Client: The site on my target, an ASCH domain-containing protein from Hymenobacter, features a helix methionine that several side chains of my nanobody gather around.

The target is: MNSLDKVRSWVEMGKQIGKAVRCERGEQPAWLSVGIQKWEGTYKLYISEIREADMTAEKFIRNDLLSYASFEKLLDAYPGQTVPIEELAPLKGQRLFNPRFKDYLYE

The starting nanobody is: DVQLQESGGGLVQAGGSLRLSCAASGSVPFGIAVGWWRQAPGKEREFVARIFFDDFIELADSVKGRFTISIDSAENTLALQMNRLKPEDTAVYYCFALFLKSYWGQGTQVTVSS

Structure prediction before any mutation:
Amino acid sequence: MNSLDKVRSWVEMGKQIGKAVRCERGEQPAWLSVGIQKWEGTYKLYISEIREADMTAEKFIRNDLLSYASFEKLLDAYPGQTVPIEELAPLKGQRLFNPRFKDYLYE
Amino acid sequence: DVQLQESGGGLVQAGGSLRLSCAASGSVPFGIAVGWWRQAPGKEREFVARIFFDDFIELADSVKGRFTISIDSAENTLALQMNRLKPEDTAVYYCFALFLKSYWGQGTQVTVSS
């Protein structure tokens, strides 16, 4: 069974999949989050990184919500040094991002 | 879009308990981090408690053993149970959520009389 096939299946069903992990950013703990959802015909990729100490100041290292025309284009753009895409799974009532938002696009 | 509303504040005698609640609008689940900060008169806003993704919990040293933070999944609310309250816990308590950006509630007053 190919885990990427399962990931594709969840995305094509319109489920939000994702994961957030605690990581070290120098001596400061940070949270790295990745989420995917198909929404209204587009494929949304959310990537964020923020130190715990910077959360109240909204001072992100990275905070990107990106849209792609196909799952394949999303795969081509998927960041290689974040959470492996095969570790993304449907969220248990939580959300990492709102797929209706279109206003956070970074290159 | 996330809107936050606190409730449960009030006046209580030292040694007493209060439970604060914070509701997020639209029944949207909380994102990367949710928590409570407080601000006493003439002081800067200070951290009290927060829950991260996957239920990792952090509490300020001054409230460990006395305060408990939790999420009620059925009600989509964040709660702060405050026990053995002291006069120095008197402050406005703010709900905070990080979901694409940072959101603050309007605050609820907690006053602990000696």
């Amino acid at each position: 069974m190919n885990s990427l096939d399962k990931v594709r299946s969840w995305v094509e069903m319109g489920k939000q999949i994702g994961k957030a992990v605690r990581c070290e950013r120098g001596e400061q703990p940070a949270w790295l989050s990745v989420g995917i959802q198909k929404w209204e015909g587009t494929y949304k990729l959310y990537i964020s990184e923020i130190r715990e100490a910077d959360m109240t100041a909204e001072k992100f290292i990275r905070n990107d919500l990106l849209s792609y025309a196909s799952f394949e284009k999303l795969l081509d753009a998927y960041p290689g040094q974040t959470v492996p895409i095969e570790e993304l799974a449907p969220l248990k009532g939580q959300r990492l991002f709102n797929p209706r938002f279109k206003d956070y696009l970074y290159e | 879009d996330v809107q936050l509303q606190e409730s449960g504040g009030g006046l209580v005698q030292a040694g007493g308990s209060l439970r604060l609640s914070c509701a997020a609008s639209g029944s949207v689940p909380f994102g990367i981090a949710v928590g409570w900060w407080r601000q006493a008169p003439g002081k800067e806003r200070e951290f009290v408690a927060r829950i991260f993704f996957d239920d990792f919990i952090e509490l300020a040293d001054s409230v460990k053993g006395r305060f408990t933070i939790s999420i009620d999944s059925a009600e989509n609310t964040l709660a702060l149970q405050m026990n053995r309250l002291k006069p120095e816990d008197t402050a406005v308590y703010y709900c905070f959520a990080l979901f694409l950006k940072s959101y603050w509630g309007q605050g609820t007053q907690v006053t602990v009389s000696s």

Consultant: That is target Met55. Numbering runs sequentially along each chain, with no antibody scheme. All structures and binding outcomes here are computed rather than measured. Each candidate is compared with the parent sequence, meaning the best design so far.

Client: What happens to binding if we change leucine 98 to phenylalanine in CDR3?

Consultant: It is predicted to weaken. Either side chain rests against target Ile50, Met55 and Phe60, but binder Phe96 now loses Met55, and binder Ile32 loses target Trp31 and Ser33. The larger ring may displace its neighbours.

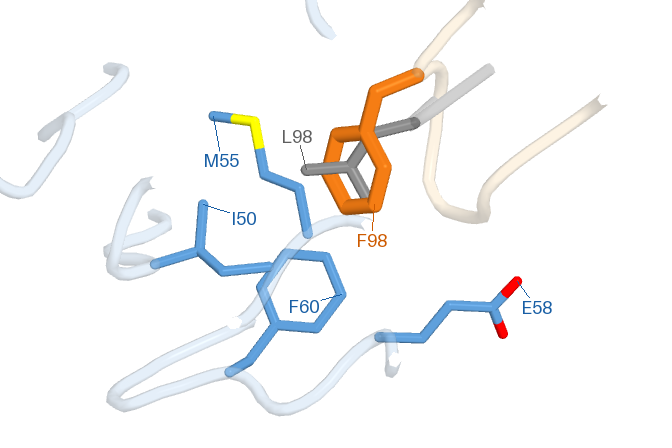
Leucine 98 to phenylalanine, with the old side chain gray, the new one orange, and target Ile50, Met55 and Phe60 blue. These views use one predicted model apiece and draw its polar contacts as dashes; some don't hold up in repeat predictions, and the text doesn't count them.

Client: How do phenylalanine 96 to asparagine and phenylalanine 99 to arginine together change affinity?

Consultant: They probably lower it sharply. In the parent sequence these CDR3 rings cover target Met55 and Thr56, and the target loop from Arg95 to Asn98, respectively. The candidate has no reliable binding orientation. Lost hydrophobic packing is plausible, but neither substitution can be singled out.

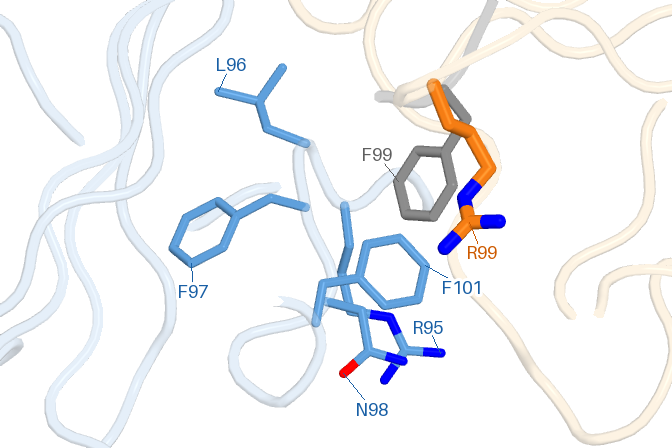
Phenylalanine 99 to arginine, beside target Arg95, Leu96, Phe97 and Asn98.

Client: Should I worry about isoleucine 32 to proline with phenylalanine 56 to aspartate?

Consultant: Yes, predicted binding is far worse. Ile32 in CDR1 normally meets target Trp31 and Ser33, while Phe56 in CDR2 meets target Arg22 and Trp31. The new complex is too uncertain for its contacts to explain the loss.

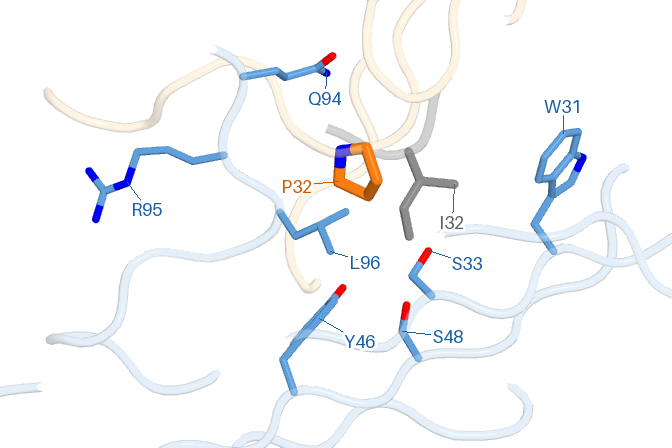
Isoleucine 32 to proline, near target Trp31 and Ser33.

Client: What happens if we go with phenylalanine 99 to valine alone?

Consultant: Modelled binding gets much weaker, and no dependable placement emerges. Valine is still hydrophobic, but probably too short to span target Arg95 to Asn98 as the ring does.

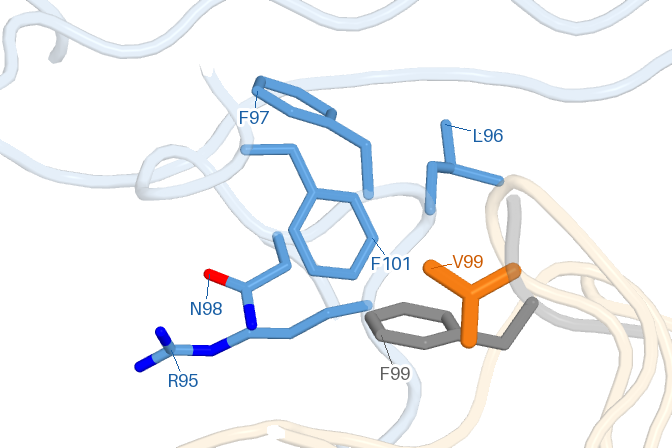
Phenylalanine 99 to valine, beside target Arg95, Leu96, Phe97 and Asn98.

Client: How does affinity respond to arginine 50 to asparagine plus lysine 101 to glutamate?

Consultant: It probably falls. Arg50 in CDR2 forms a salt bridge with target Glu52 and hydrogen-bonds to its backbone, whereas asparagine makes no lasting contact. In CDR3, the new glutamate still touches target Glu58 but brings two negative charges together. Either change could hurt.

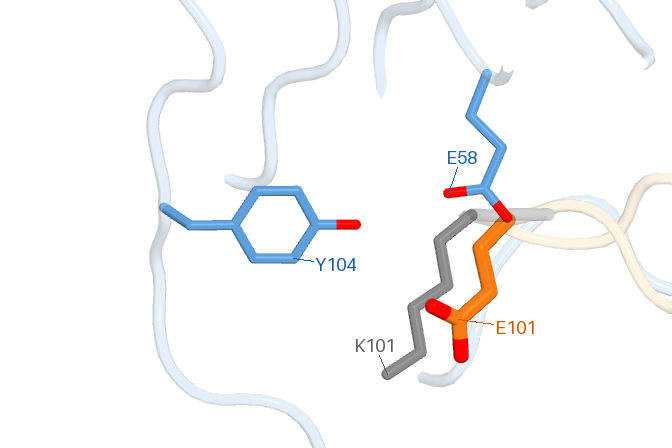
Lysine 101 to glutamate, near target Glu58 and Tyr104.

Client: Is valine 28 to glycine with phenylalanine 56 to arginine any cause for concern?

Consultant: No, it is predicted to enhance binding, and it becomes the parent sequence. Binder Arg56 still lies against target Arg22, despite their like charges, and adds a salt bridge to target Glu52. Position 28 in CDR1 has no stable contact either way. The bridge is a tempting explanation, but glycine could also help by changing the loop's shape.

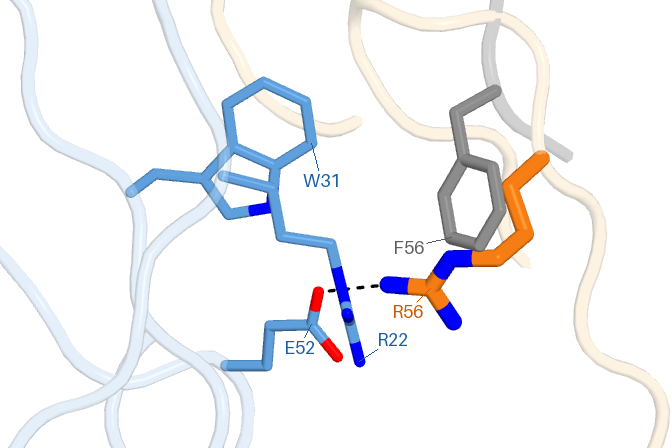
Phenylalanine 56 to arginine, among target Arg22, Trp31 and Glu52.

Client: What does leucine 98 to phenylalanine do in this new background?

Consultant: Predicted binding weakens again. The ring keeps leucine's three partners, but binder Phe52 loses target Met55, and binder Phe53 loses target Gln94 and Leu96. Some contacts form elsewhere, yet extra bulk here again seems to disturb the surrounding fit.

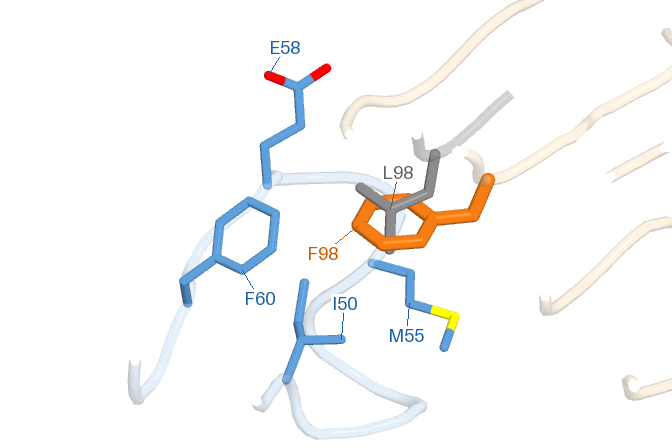
Leucine 98 to phenylalanine, beside target Ile50, Met55 and Phe60.

Client: How does leucine 100 to phenylalanine change affinity?

Consultant: It probably raises it, so we carry it forward. This CDR3 residue keeps target Tyr46 and Phe101, along with its backbone hydrogen bond to target Asn63. It trades packing against target Phe97 and Asn98 for Asn63 and Leu65. A broad ring may fit this partly aromatic patch better.

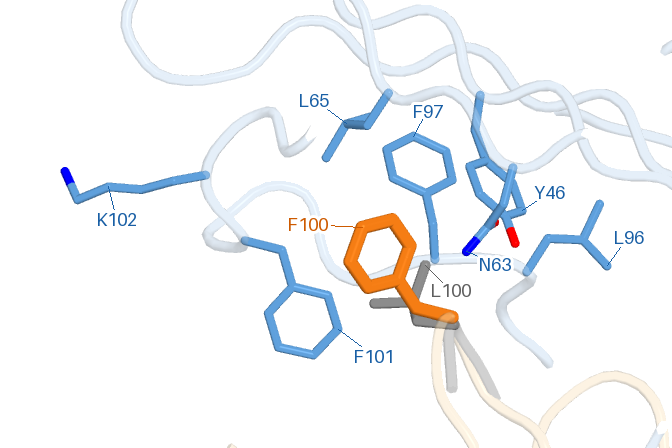
Leucine 100 to phenylalanine, among target Tyr46, Asn63, Leu65 and Phe101.

Client: Should I be wary of phenylalanine 30 to glutamine?

Consultant: Yes, binding is expected to worsen. Phe30 in CDR1 has no persistent target contact, and glutamine only grazes target Gly93, Gln94 and Arg95. The contacts don't really explain this, though the ring might support its own loop.

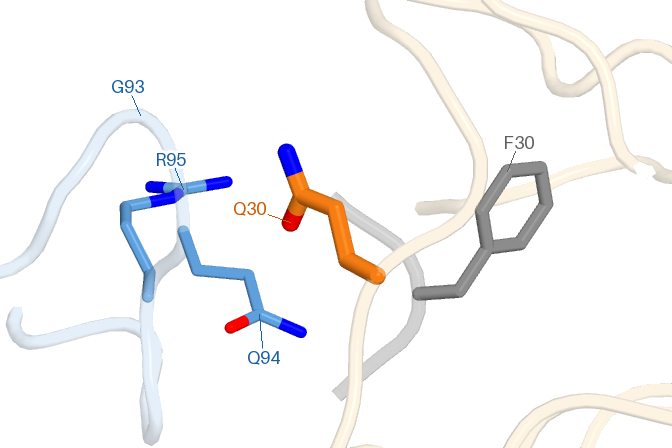
Phenylalanine 30 to glutamine, near target Gly93, Gln94 and Arg95.

Client: What happens with isoleucine 32 to leucine?

Consultant: Predicted binding improves, and Leu32 joins the parent sequence. It keeps target Trp31 and also reaches target Met55. The two side chains are equal in size, so branching farther from the backbone probably helps leucine link these hydrophobic residues.

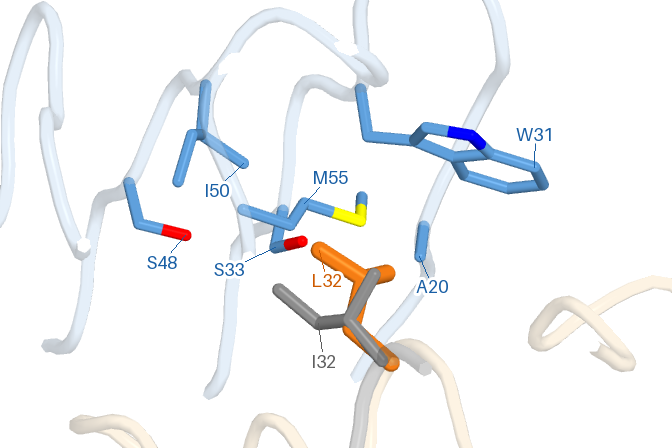
Isoleucine 32 to leucine, near target Trp31, Ser33 and Met55.

Client: How do aspartate 54 to tyrosine and tyrosine 103 to isoleucine affect affinity?

Consultant: They probably reduce it greatly. Asp54 in CDR2 leans on target Trp31, while tyrosine there merely brushes target Leu91 and Gln94. Position 103 in CDR3 gives up a faint contact with target Phe101, and binder Arg50 loses its hold on target Glu52. Each substitution's share is unclear.

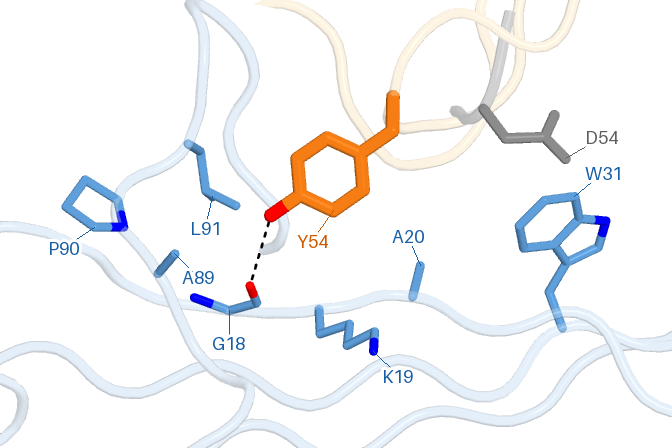
Aspartate 54 to tyrosine, with target Ala20, Trp31 and Leu91.

Client: Need I worry about phenylalanine 99 to isoleucine?

Consultant: Yes, computed binding is far worse. Of the ring's four target partners, isoleucine retains only Leu96. Together with the valine result, this suggests the target loop needs a broad, flat side chain as well as a hydrophobic one.

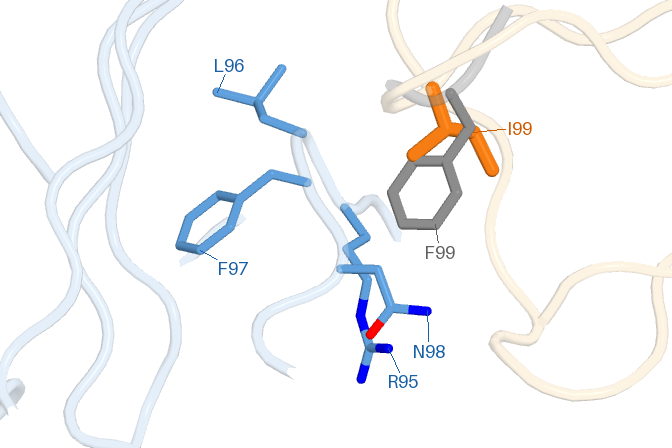
Phenylalanine 99 to isoleucine, beside target Arg95, Leu96, Phe97 and Asn98.

Client: What if we go with aspartate 54 to glycine?

Consultant: Binding is predicted to weaken. Glycine leaves target Trp31 and scarcely reaches target Gln94. Target Glu52 also loses its packing with binder Arg50 and its salt bridge with binder Arg56, so aspartate may help position CDR2.

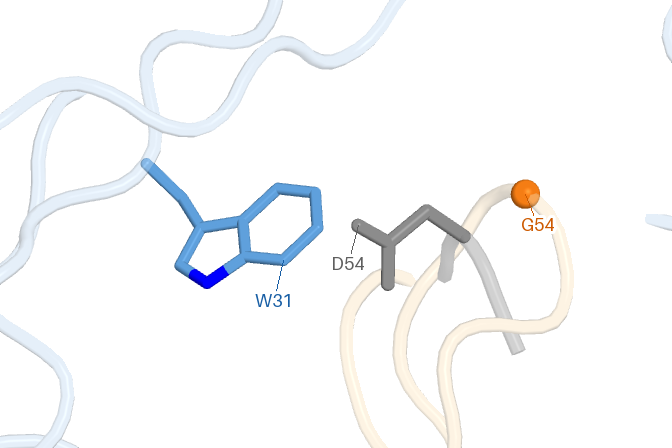
Aspartate 54 to glycine, beside target Trp31.

Client: What does arginine 50 to aspartate do to affinity?

Consultant: It probably lowers it drastically, and no trustworthy complex emerges. Arginine lies against target Glu52 and donates a hydrogen bond to its backbone. Aspartate cannot donate that bond and would likely repel the glutamate.

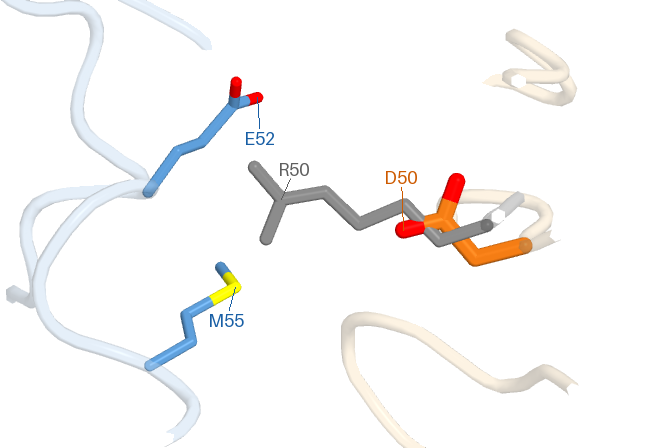
Arginine 50 to aspartate, near target Glu52 and Met55.

Client: Should leucine 32 to isoleucine with aspartate 54 to methionine concern me?

Consultant: Yes, predicted binding declines. Binder Ile32 trades target Met55 for Ser33, undoing an earlier gain. Binder Met54 leaves target Trp31 and just skims Ala20. As with glycine there, both CDR2 arginines lose an interaction with target Glu52, so both substitutions may contribute.

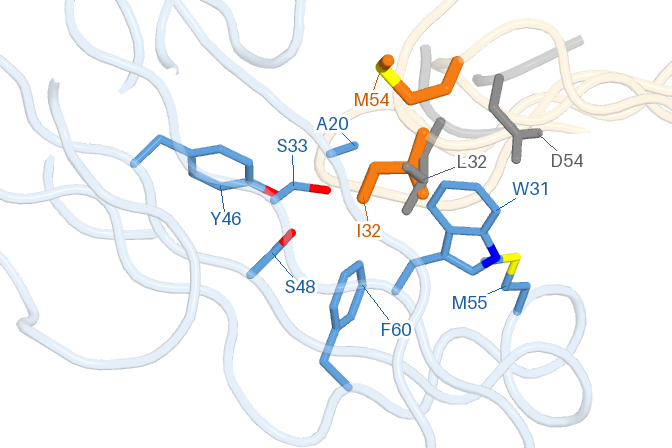
Leucine 32 to isoleucine and aspartate 54 to methionine, with target Ala20, Trp31, Ser33 and Met55.

Client: What happens if we return phenylalanine 100 to leucine?

Consultant: Modelled binding gets weaker. Leucine regains target Phe97 and keeps the backbone hydrogen bond to target Asn63, but no longer packs against that asparagine. This supports the idea that the ring fills the patch better.

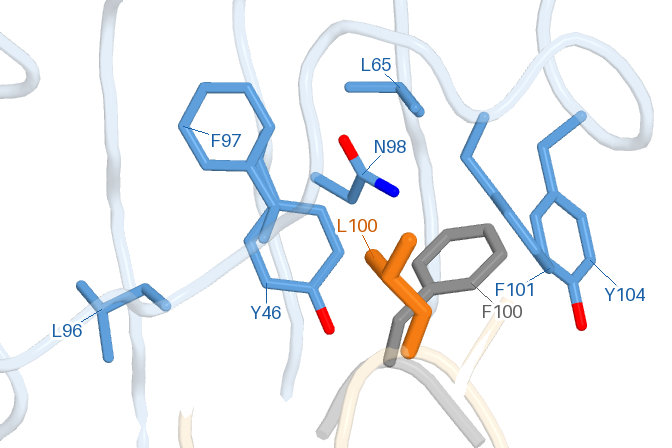
Phenylalanine 100 to leucine, among target Tyr46, Phe97 and Phe101.

Client: Which design comes out best overall?

Consultant: The one combining valine 28 to glycine, isoleucine 32 to leucine, phenylalanine 56 to arginine and leucine 100 to phenylalanine. It is predicted to bind far better than the start, with a confidently modelled interface.

Its sequence is: DVQLQESGGGLVQAGGSLRLSCAASGSGPFGLAVGWWRQAPGKEREFVARIFFDDRIELADSVKGRFTISIDSAENTLALQMNRLKPEDTAVYYCFALFFKSYWGQGTQVTVSS

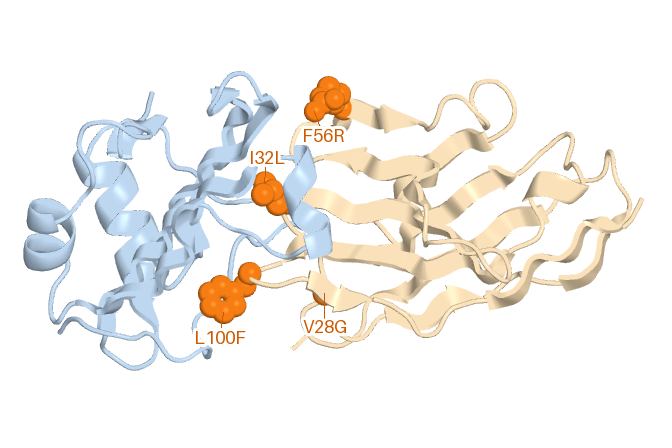
The final complex, with the target pale blue, the binder pale orange, and side chains that differ from the start as orange spheres.

Client: So what does this target want from a binder?

Consultant: The predictions favor a hydrophobic collar around target Met55, made of binder Leu32, Ala33, Phe52, Phe96 and Leu98. Shape matters there, with leucine preferred over isoleucine at 32 and over phenylalanine at 98. They also favor aromatic rings at binder 99, across target Arg95 to Asn98, and at binder 100, against target Tyr46, Asn63 and Phe101.

Target Glu52 suits positive partners: binder Arg50 and probably Arg56, whose gain appears only alongside Gly28. Binder Ser102 hydrogen-bonds to target Glu58, though no candidate tests its importance.

On the binder, the predictions argue against an acid at 50, smaller branched side chains at 99, and replacing Asp54 or Phe30, which may matter more than their direct contacts suggest.